Researcher: The target is a DUF4164 domain-containing protein from Hyphomicrobiales: MAGTRTLSEIEARIGIIQDNIRQLIEQATATSGAESEALVSDRIAQQTEELERLTHERDALAKKTS

The starting antibody Fv, with heavy chain (HC) and light chain (LC) each numbered sequentially, is: VH: QVQLVQSGAEVKKPGSSVKVSCKASGGSISSSFISWVRQAPGQGLEWMGWIIPIVGSTNYAQKFQGRVIITADESSNTAYMELNSLKSEDTAVYYCAKLLSGYGTDSPGLGVWAFGIWGQGTMVTVSS VL: DIVLTQTPLSLPVSLGDQASISCRSSQSLVNIIGDTRLHWYLQKPGQSPKLLIYKASNRASGVPDRFSGSGSGTDFTLKISRVEAEDLGVYFCSQGLRYSSFTFGAGTKLELK

The predicted pose of the binder on its target:
């Protein structure tokens, strides 16, 4: 059974998602086009939702250890 | 729940600049898209741009490109919108708004690109 | 840019009436995974807009059951089953299909006869 994630593991995942969002925004700016922009919009939305999920998980875990 | 409180009304002369603040409480804005939307008296809504503070990336509506600067200060949990070279046509109420993600709704999934939480608005009057 | 056309621009009602507001988009608002990116806002007099319906048919938190949204593709409808005084104001549809462009309809003013 996988154990509970540590704060360090959650924060590492948050960092990855932040980098993904930055890259998606830079990719769209560099390539510009209706198809690329629509695709990037959906991918940014996906990553932002995951970022919010991870942020809530981090906060919940930090509260547990106090 | 996140709440957005904006700075007070401004009266400006043509050719000057204005900077409006949007302070969040009840949650961090770092991982959220914060947008600015304006409404001229008796008119509809017009999107100006957004920032995602943790990345520092911005995107501006083509109409405002070159005149608008959107920034954020994560330590104070505040976003800012600066509009330069003001004209009388820039007289409007300026709103900040947080984009809704799918997280925290009963409809989990990809984000929705909707303006979920709005500030109270800041009236900017440009007159000579 | 995606143009949103609302009809009617003014909708006089009596309290208790059913009201229906239309929003038509110049392009399909369905994204690549099948989600509809059409949203509705209510702006009451002297207030900021508030999100009412997202993704065409989902009520935002705290929005009463008398509000419903429907439609897909390019044609959308907001209905109020029994208008109450607190429902008066201007209704805007909005689209968020792409991260670089967000547009609004001109608004429909719901007002007493």
């Amino acid at each position: 059974m996988a154990g509970t994630r540590t704060l360090s593991e959650i924060e590492a995942r948050i960092g990855i998602i932040q980098d993904n969002i930055r890259q998606l925004i830079e990719q769209a700016t560099a390539t510009s086009g209706a198809e690329s922009e629509a695709l990037v919009s959906d991918r940014i939305a996906q990553q932002t939702e995951e970022l919010e999920r991870l942020t809530h998980e981090r906060d919940a875990l930090a509260k547990k250890t106090s | 729940q996140v709440q957005l409180v904006q700075s007070g009304a401004e009266v400006k002369k043509p050719g000057s600049s204005v900077k409006v603040s949007c302070k969040a409480s009840g949650g961090s804005i770092s991982s959220s898209f914060i947008s600015w939307v304006r409404q001229a008296p008796g008119q509809g809504l017009e999107w100006m741009g957004w920032i995602i503070p943790i990345v520092g990336s911005t995107n501006y509506a083509q109409k405002f490109q070159g005149r608008v600067i959107i920034t954020a200060d994560e330590s104070s949990n505040t976003a800012y919108m600066e509009l330069n070279s003001l004209k009388s046509e820039d007289t409007a109420v300026y709103y900040c708004a947080k984009l809704l993600s799918g997280y925290g709704t009963d409809s989990p999934g990809l984000g929705v690109w909707a303006f979920g939480i709005w500030g109270q608005g800041t009236m900017v009057t440009v007159s000579s | 840019d995606i143009v949103l056309t609302q009809t009617p621009l003014s909708l006089p009602v009596s309290l208790g009436d059913q009201a229906s507001i239309s929003c038509r988009s110049s392009q399909s608002l369905v994204n690549i995974i099948g989600d509809t990116r059409l949203h509705w806002y209510l702006q009451k007099p002297g207030q900021s807009p508030k999100l009412l319906i997202y993704k065409a048919s989902n009520r935002a938190s705290g929005v009463p059951d008398r509000f419903s949204g429907s439609g897909s593709g390019t044609d959308f409808t907001l209905k109020i089953s029994r208008v109450e005084a607190e429902d008066l104001g201007v209704y805007f549809c909005s689209q968020g299909l792409r991260y670089s462009s967000f547009t609004f309809g001109a608004g429909t003013k719901l007002e007493l006869k």

Modeller: Every structure and effect here comes from computational prediction, and none is measured.

Researcher: How does changing HC glycine 102 to leucine affect the bound state?

Modeller: Its predicted stability is essentially unaltered, so the starting design remains the reference. HC Gly102 only grazes target Glu49, whereas the leucine's backbone hydrogen-bonds to it. However, HC Gly109 and Leu110 lose their backbone bonds to that glutamate, so the loop appears to trade one grip for another.

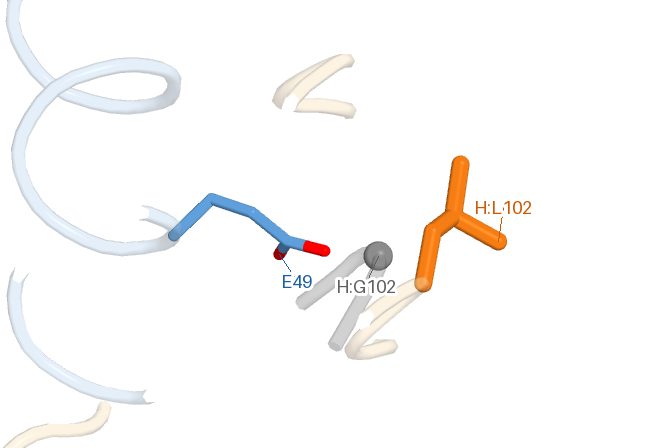
HC glycine 102 to leucine beside target Glu49, with the old side chain gray, the new one orange and target residues blue. The close-ups each come from a single predicted structure, whose polar contacts are dashed; the text goes by what most predictions agree on, which may be fewer bonds.

Researcher: Is HC tyrosine 103 to lysine tolerated?

Modeller: Yes, with predicted affinity about unchanged, and the reference stands. The tyrosine lies against target Glu52, Arg53 and His56. Lysine instead contacts target Glu49 and forms a salt bridge with Glu52. Pairing opposite charges may compensate for the lost ring packing.

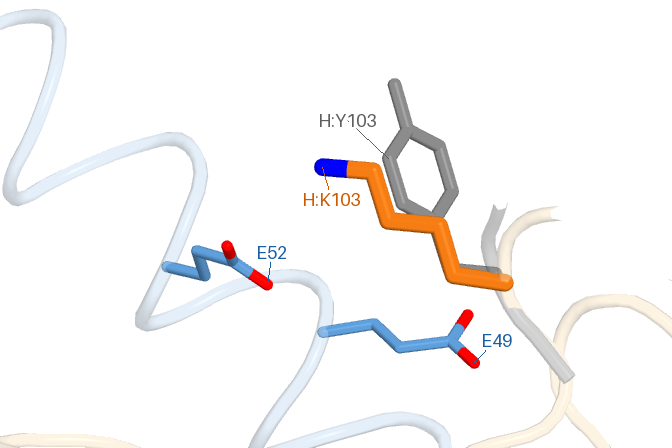
HC tyrosine 103 to lysine near target Glu49 and Glu52, with the old binder laid onto the new pose.

Researcher: What would you expect from combining HC isoleucine 54 to serine, valine 55 to serine and serine 101 to arginine with LC tyrosine 99 to alanine?

Modeller: Probably much weaker binding, with no reliable pose. In the reference, HC Ile54 and Val55 cover target Gln18, Ile21 and Arg22, HC Ser101 hydrogen-bonds to target Glu52, and LC Tyr99 nestles among target Ala28, Glu37, Ser41 and Ile44. The mutant strips away much nonpolar surface, though no single replacement can be blamed.

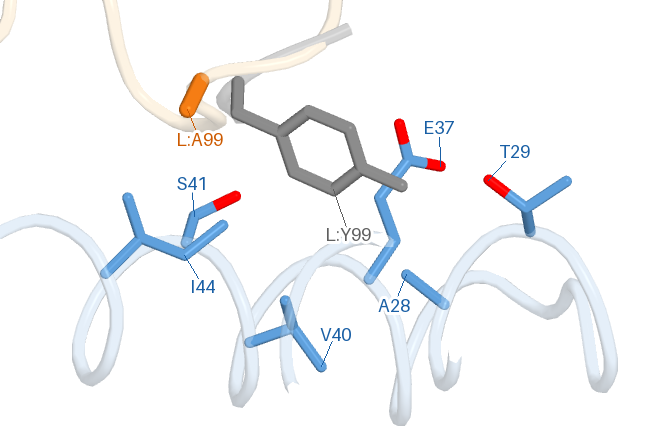
LC tyrosine 99 to alanine, laid onto the earlier pose near target Ala28, Glu37, Ser41 and Ile44.

Researcher: How does the bound state respond to HC glycine 102 to serine and tyrosine 103 to tryptophan, plus LC leucine 97 to threonine and arginine 98 to lysine?

Modeller: It is predicted to be destabilised. The replacements alter both CDR3 loops, including HC Tyr103 by target His56 and LC Arg98 against target Glu37. The mutant has no dependable pose, so contacts cannot explain the loss.

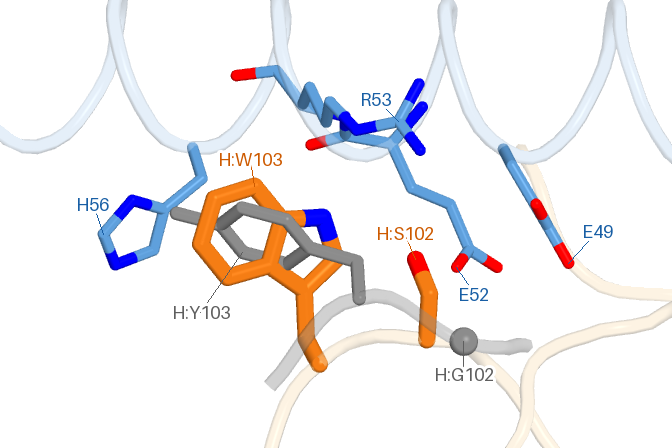
HC tyrosine 103 to tryptophan and glycine 102 to serine near target Glu49, Glu52, Arg53 and His56.

Researcher: Can the design accommodate HC isoleucine 54 to glutamine?

Modeller: Yes, modelled affinity stays about level, and the reference is kept. Glutamine preserves this CDR2 position's contact with target Gln18, reaches Leu51 and hydrogen-bonds to Thr55. This partly polar patch seems to accept either kind of side chain.

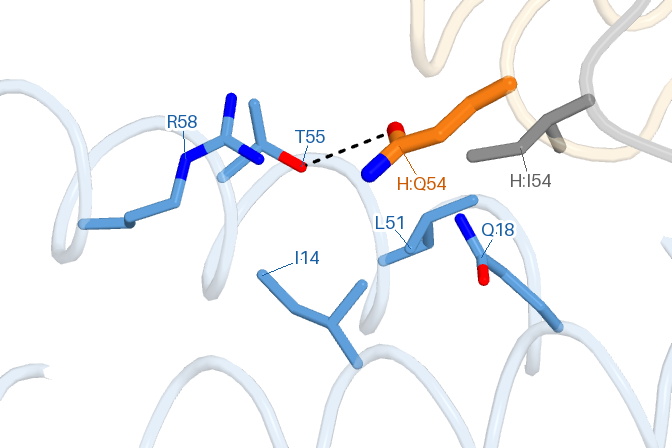
HC isoleucine 54 to glutamine near target Gln18, Leu51 and Thr55.

Researcher: What might HC phenylalanine 33 to isoleucine do to binding?

Modeller: The prediction is stronger binding, and this mutant becomes the reference. The CDR1 phenylalanine touches target Ile44 and Thr48, while isoleucine keeps only Thr48. Elsewhere, HC Ile54 shifts its packing from target Gln18 to Leu51, HC Trp113 settles against target Ser41, and LC Leu97 meets target Ala38. The smaller side chain may let surrounding loops sit better on the helix.

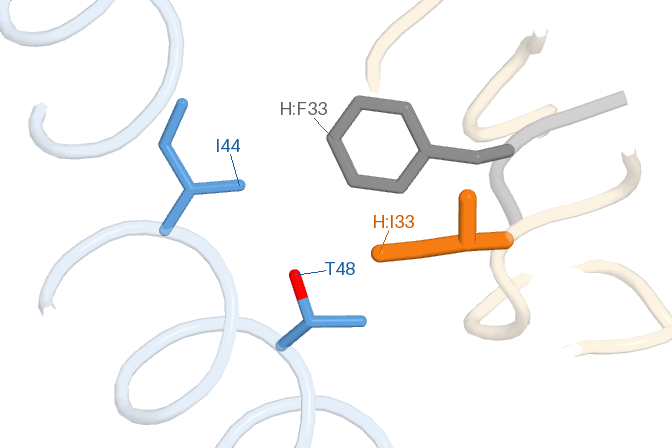
HC phenylalanine 33 to isoleucine beside target Ile44 and Thr48.

Researcher: What happens to the bound state with HC tryptophan 50 to serine, tyrosine 103 to serine, glycine 111 to histidine and tryptophan 113 to leucine?

Modeller: The model has it destabilised. HC His111 gains contact with target Ala45 and Gln46, but HC Ser50 loses target Ile25, and HC Ser103 merely brushes the surface. HC Leu113 keeps target Ala45 while losing Ile44 and the tryptophan's hydrogen bond to the Ser41 backbone. Together, the lost rings plausibly outweigh the gain.

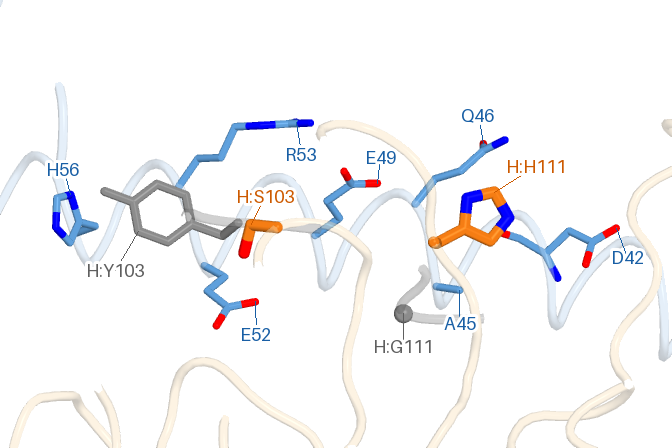
HC glycine 111 to histidine and tyrosine 103 to serine along the target stretch from Asp42 to His56.

Researcher: Are HC lysine 98 to arginine and tyrosine 103 to tryptophan tolerated alongside LC leucine 97 to phenylalanine and tyrosine 99 to glutamate?

Modeller: No, predicted affinity falls sharply, and no credible pose emerges. LC Glu99 would put a negative charge near target Glu37, where a ring covers Ala28, Val40 and Ile44. That looks unfavourable, but the other replacements all add bulk and could contribute.

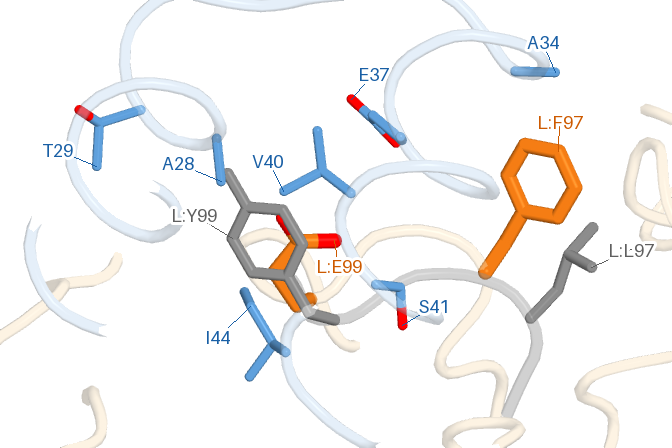
LC tyrosine 99 to glutamate and leucine 97 to phenylalanine near target Ala28, Glu37, Val40 and Ile44.

Researcher: Would you expect LC asparagine 31 to serine to change binding strength?

Modeller: Probably not, so the reference stays. The CDR1 asparagine rests against target Asp42 and hydrogen-bonds to it, while the shorter serine scarcely reaches it. That bond appears dispensable.

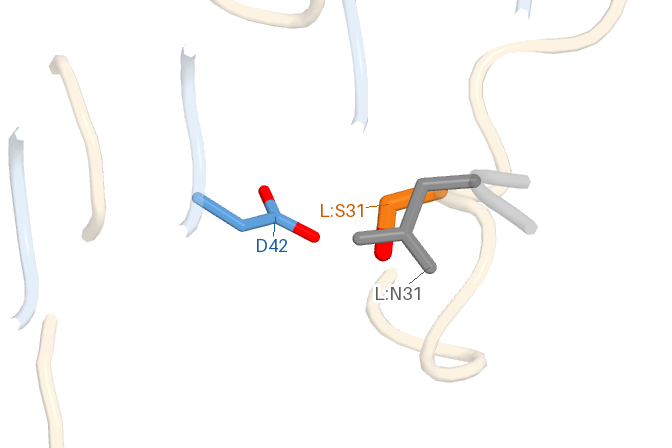
LC asparagine 31 to serine beside target Asp42.

Researcher: How would you characterise the bound state after LC arginine 37 to glycine?

Modeller: Greatly destabilised in the prediction, with no trustworthy pose. The arginine forms a salt bridge with target Asp42, which glycine cannot do. This suggests the charge pair is an anchor, although glycine might also loosen the loop.

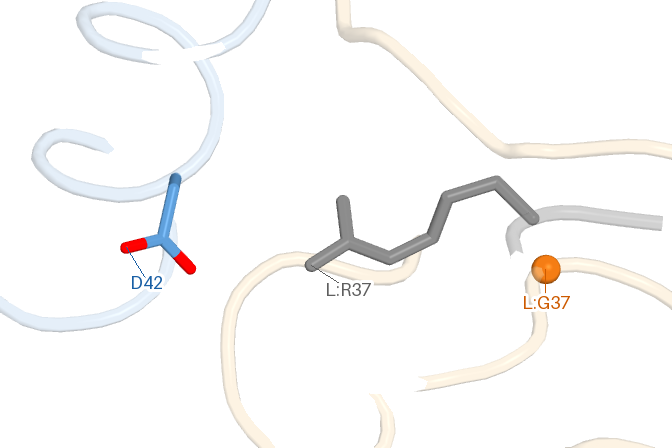
LC arginine 37 to glycine beside target Asp42.

Researcher: Is LC asparagine 31 to aspartate tolerated?

Modeller: No, much of the computed affinity is lost, and the pose becomes uncertain. Aspartate resembles asparagine in shape but would face target Asp42 with a like charge. Since neutral serine is accepted here, repulsion is a likelier cause than the missing hydrogen bond.

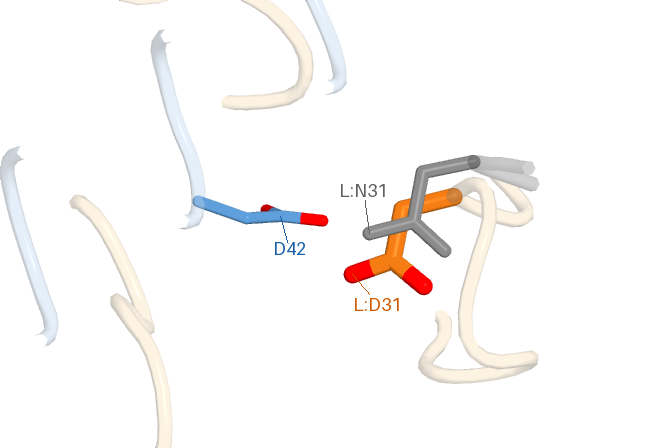
LC asparagine 31 to aspartate beside target Asp42.

Researcher: What do you expect HC lysine 98 to asparagine to do?

Modeller: Probably weaken binding severely, leaving no convincing pose. This CDR3 lysine only skims target Glu52 in the reference, though they form a salt bridge in the starting design. So light a contact hardly explains the loss. The positive charge may matter near this acidic surface, or lysine may support the loop's shape.

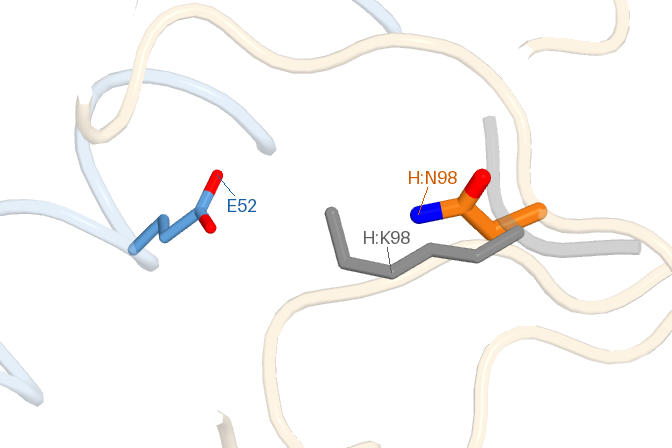
HC lysine 98 to asparagine near target Glu52.

Researcher: What is the impact of LC tyrosine 99 to phenylalanine on the bound state?

Modeller: It is predicted to be stabilised, making this the new reference. Both rings contact target Ala28, Glu37, Val40, Ser41 and Ile44, and the backbone bond to Ser41 persists. The contacts therefore don't explain the gain, but a largely nonpolar site may prefer a ring without a hydroxyl.

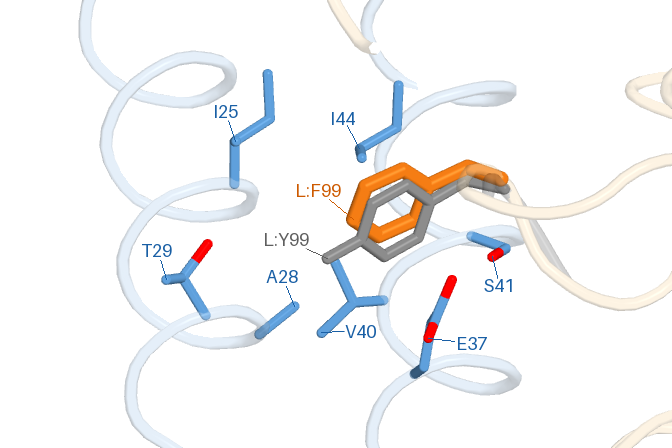
LC tyrosine 99 to phenylalanine among target residues including Ala28, Glu37, Val40, Ser41 and Ile44.

Researcher: Does the design tolerate HC tyrosine 103 to phenylalanine, serine 107 to asparagine and proline 108 to arginine, with LC leucine 97 to glycine?

Modeller: No, modelled affinity drops steeply. HC Phe103 keeps the ring packing but loses the hydrogen bonds that tyrosine now makes to target His56 and, through its backbone, Glu49. HC Asn107 makes no lasting contact, HC Arg108 only grazes target Glu49, and LC Gly97 gives up packing against target Ala38. Losing proline could also relax the loop, but these effects cannot be separated.

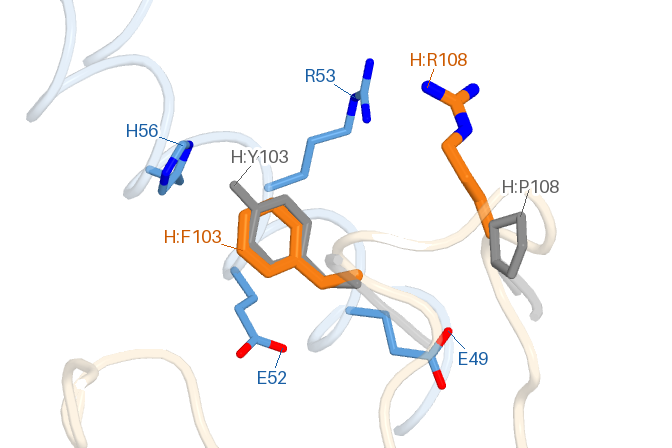
HC tyrosine 103 to phenylalanine and proline 108 to arginine near target Glu49, Glu52, Arg53 and His56.

Researcher: What would HC serine 101 to threonine do to binding strength?

Modeller: Probably reduce it greatly. Serine hydrogen-bonds to target Glu52, whereas threonine sits against Ala45 and Thr48 instead. HC Tyr103 also loses its packing on target Glu52, Arg53 and His56. The extra methyl group seems to displace the loop from a closely fitted site.

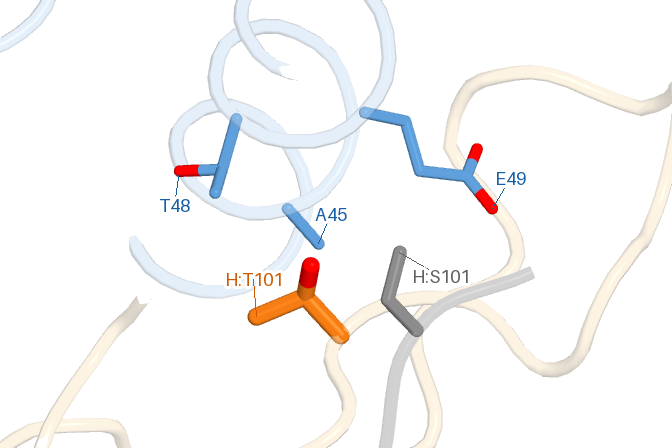
HC serine 101 to threonine near target Ala45, Thr48 and Glu49, with the old binder laid onto the new pose.

Researcher: How does the bound state fare with HC serine 31 to isoleucine, glycine 102 to asparagine and tyrosine 103 to isoleucine, plus LC arginine 98 to asparagine?

Modeller: It is strongly destabilised in the model, with no reliable pose. In the reference, HC Ser31 hydrogen-bonds to target Thr55, HC Gly102 and Tyr103 to target Glu49, and LC Arg98 to the backbone of target Ala34. Both ends of this helical stretch are affected, and the cause is unresolved.

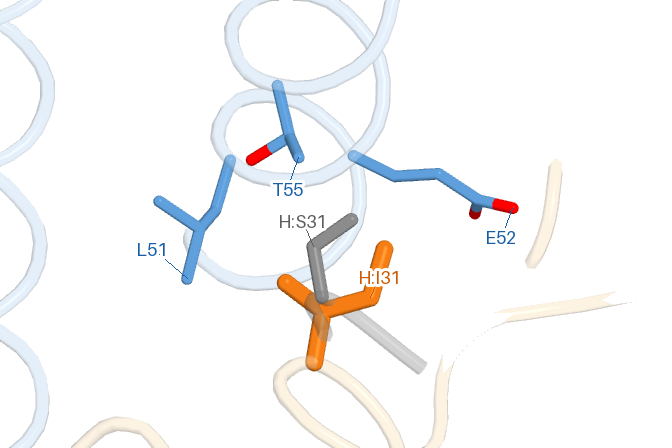
HC serine 31 to isoleucine near target Leu51, Glu52 and Thr55.

Researcher: Is HC glycine 104 to glutamate tolerated?

Modeller: No, predicted affinity is reduced. Neither residue holds a contact with the target, yet the salt bridge from HC Lys98 to target Glu52 disappears, as does the backbone bond from HC Leu110 to target Glu49. The effect looks indirect, perhaps through loop shape or charge.

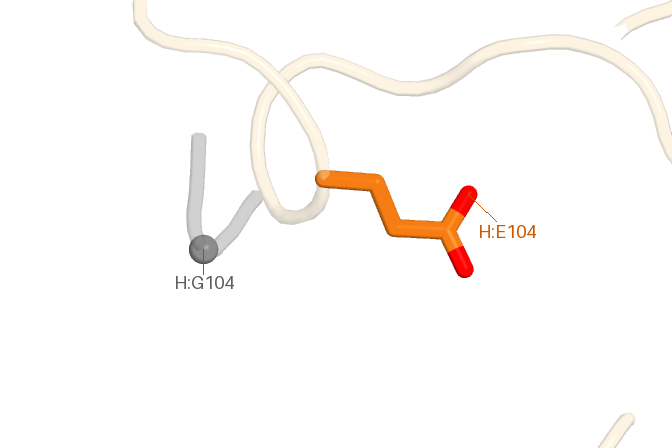
HC glycine 104 to glutamate, with the old binder laid onto the new pose and no target residue close enough to draw.

Researcher: What would you expect from HC serine 31 to proline, isoleucine 52 to leucine, isoleucine 54 to methionine and glycine 104 to glutamate together?

Modeller: Probably stronger binding, so this mutant becomes the reference. HC Pro31 keeps contact with target Leu51, Glu52 and Thr55 without serine's hydrogen bond, while neighbouring HC Ser32 gains one to target Glu52. HC Leu52 packs against target Ile21, which isoleucine only brushes, and HC Met54 spans target Gln18 and Leu51. Fuller packing may help, but no replacement can take sole credit. HC Glu104 still makes no steady contact and is unfavourable alone, so it may just be carried along.

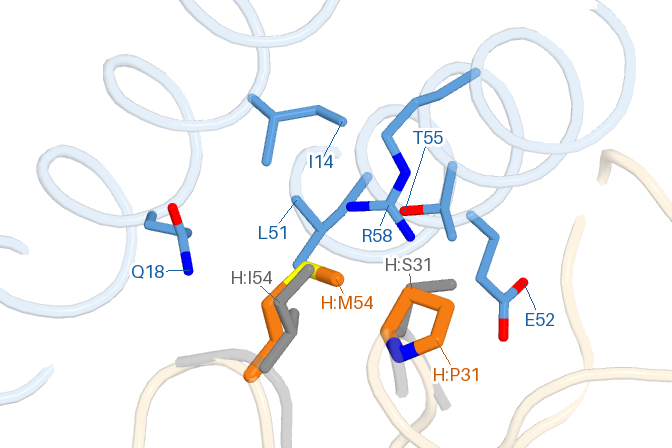
HC isoleucine 54 to methionine and serine 31 to proline near target Gln18, Leu51, Glu52 and Thr55.

Researcher: Which design is best overall?

Modeller: That last mutant, which is predicted to bind far better than the starting design and has a confidently modelled interface. It carries HC Pro31, Ile33, Leu52, Met54 and Glu104, with LC Phe99: VH: QVQLVQSGAEVKKPGSSVKVSCKASGGSISPSIISWVRQAPGQGLEWMGWILPMVGSTNYAQKFQGRVIITADESSNTAYMELNSLKSEDTAVYYCAKLLSGYETDSPGLGVWAFGIWGQGTMVTVSS VL: DIVLTQTPLSLPVSLGDQASISCRSSQSLVNIIGDTRLHWYLQKPGQSPKLLIYKASNRASGVPDRFSGSGSGTDFTLKISRVEAEDLGVYFCSQGLRFSSFTFGAGTKLELK

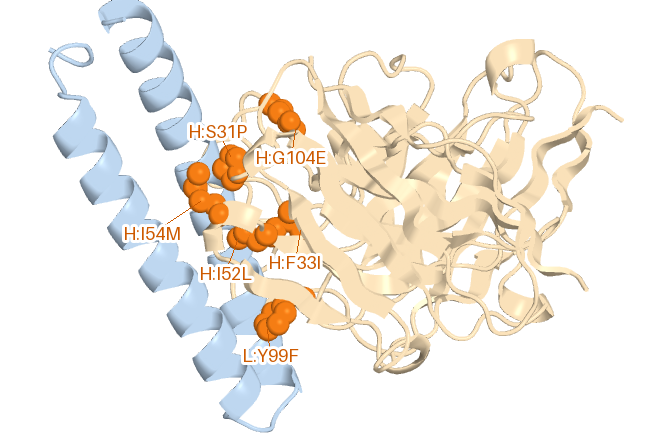
The final complex, with the target pale blue, the binder pale orange and side chains that differ from the start as orange spheres.

Researcher: What does this target want from a binder?

Modeller: The predictions favour nonpolar packing along its helices, with positive or hydrogen-bonding partners for its acidic residues. Target Asp42 is best met by LC Arg37 and a neutral residue at LC 31. Target Glu52 pairs with HC Lys98 and the small HC Ser101, while HC CDR3 backbone groups hold target Glu49.

For packing, they favour phenylalanine at LC 99, by target Ala28 and Ile44, and isoleucine at HC 33, against target Thr48. HC Trp113 and the nonpolar HC CDR2 residues cover further helix surface, though their individual worth is less certain. HC 54 also accepts glutamine, and HC 103 lysine.

The predictions argue against placing negative charge beside target Asp42, removing LC Arg37 or HC Lys98, branching the side chain at HC 101, or stripping several large packing residues at once.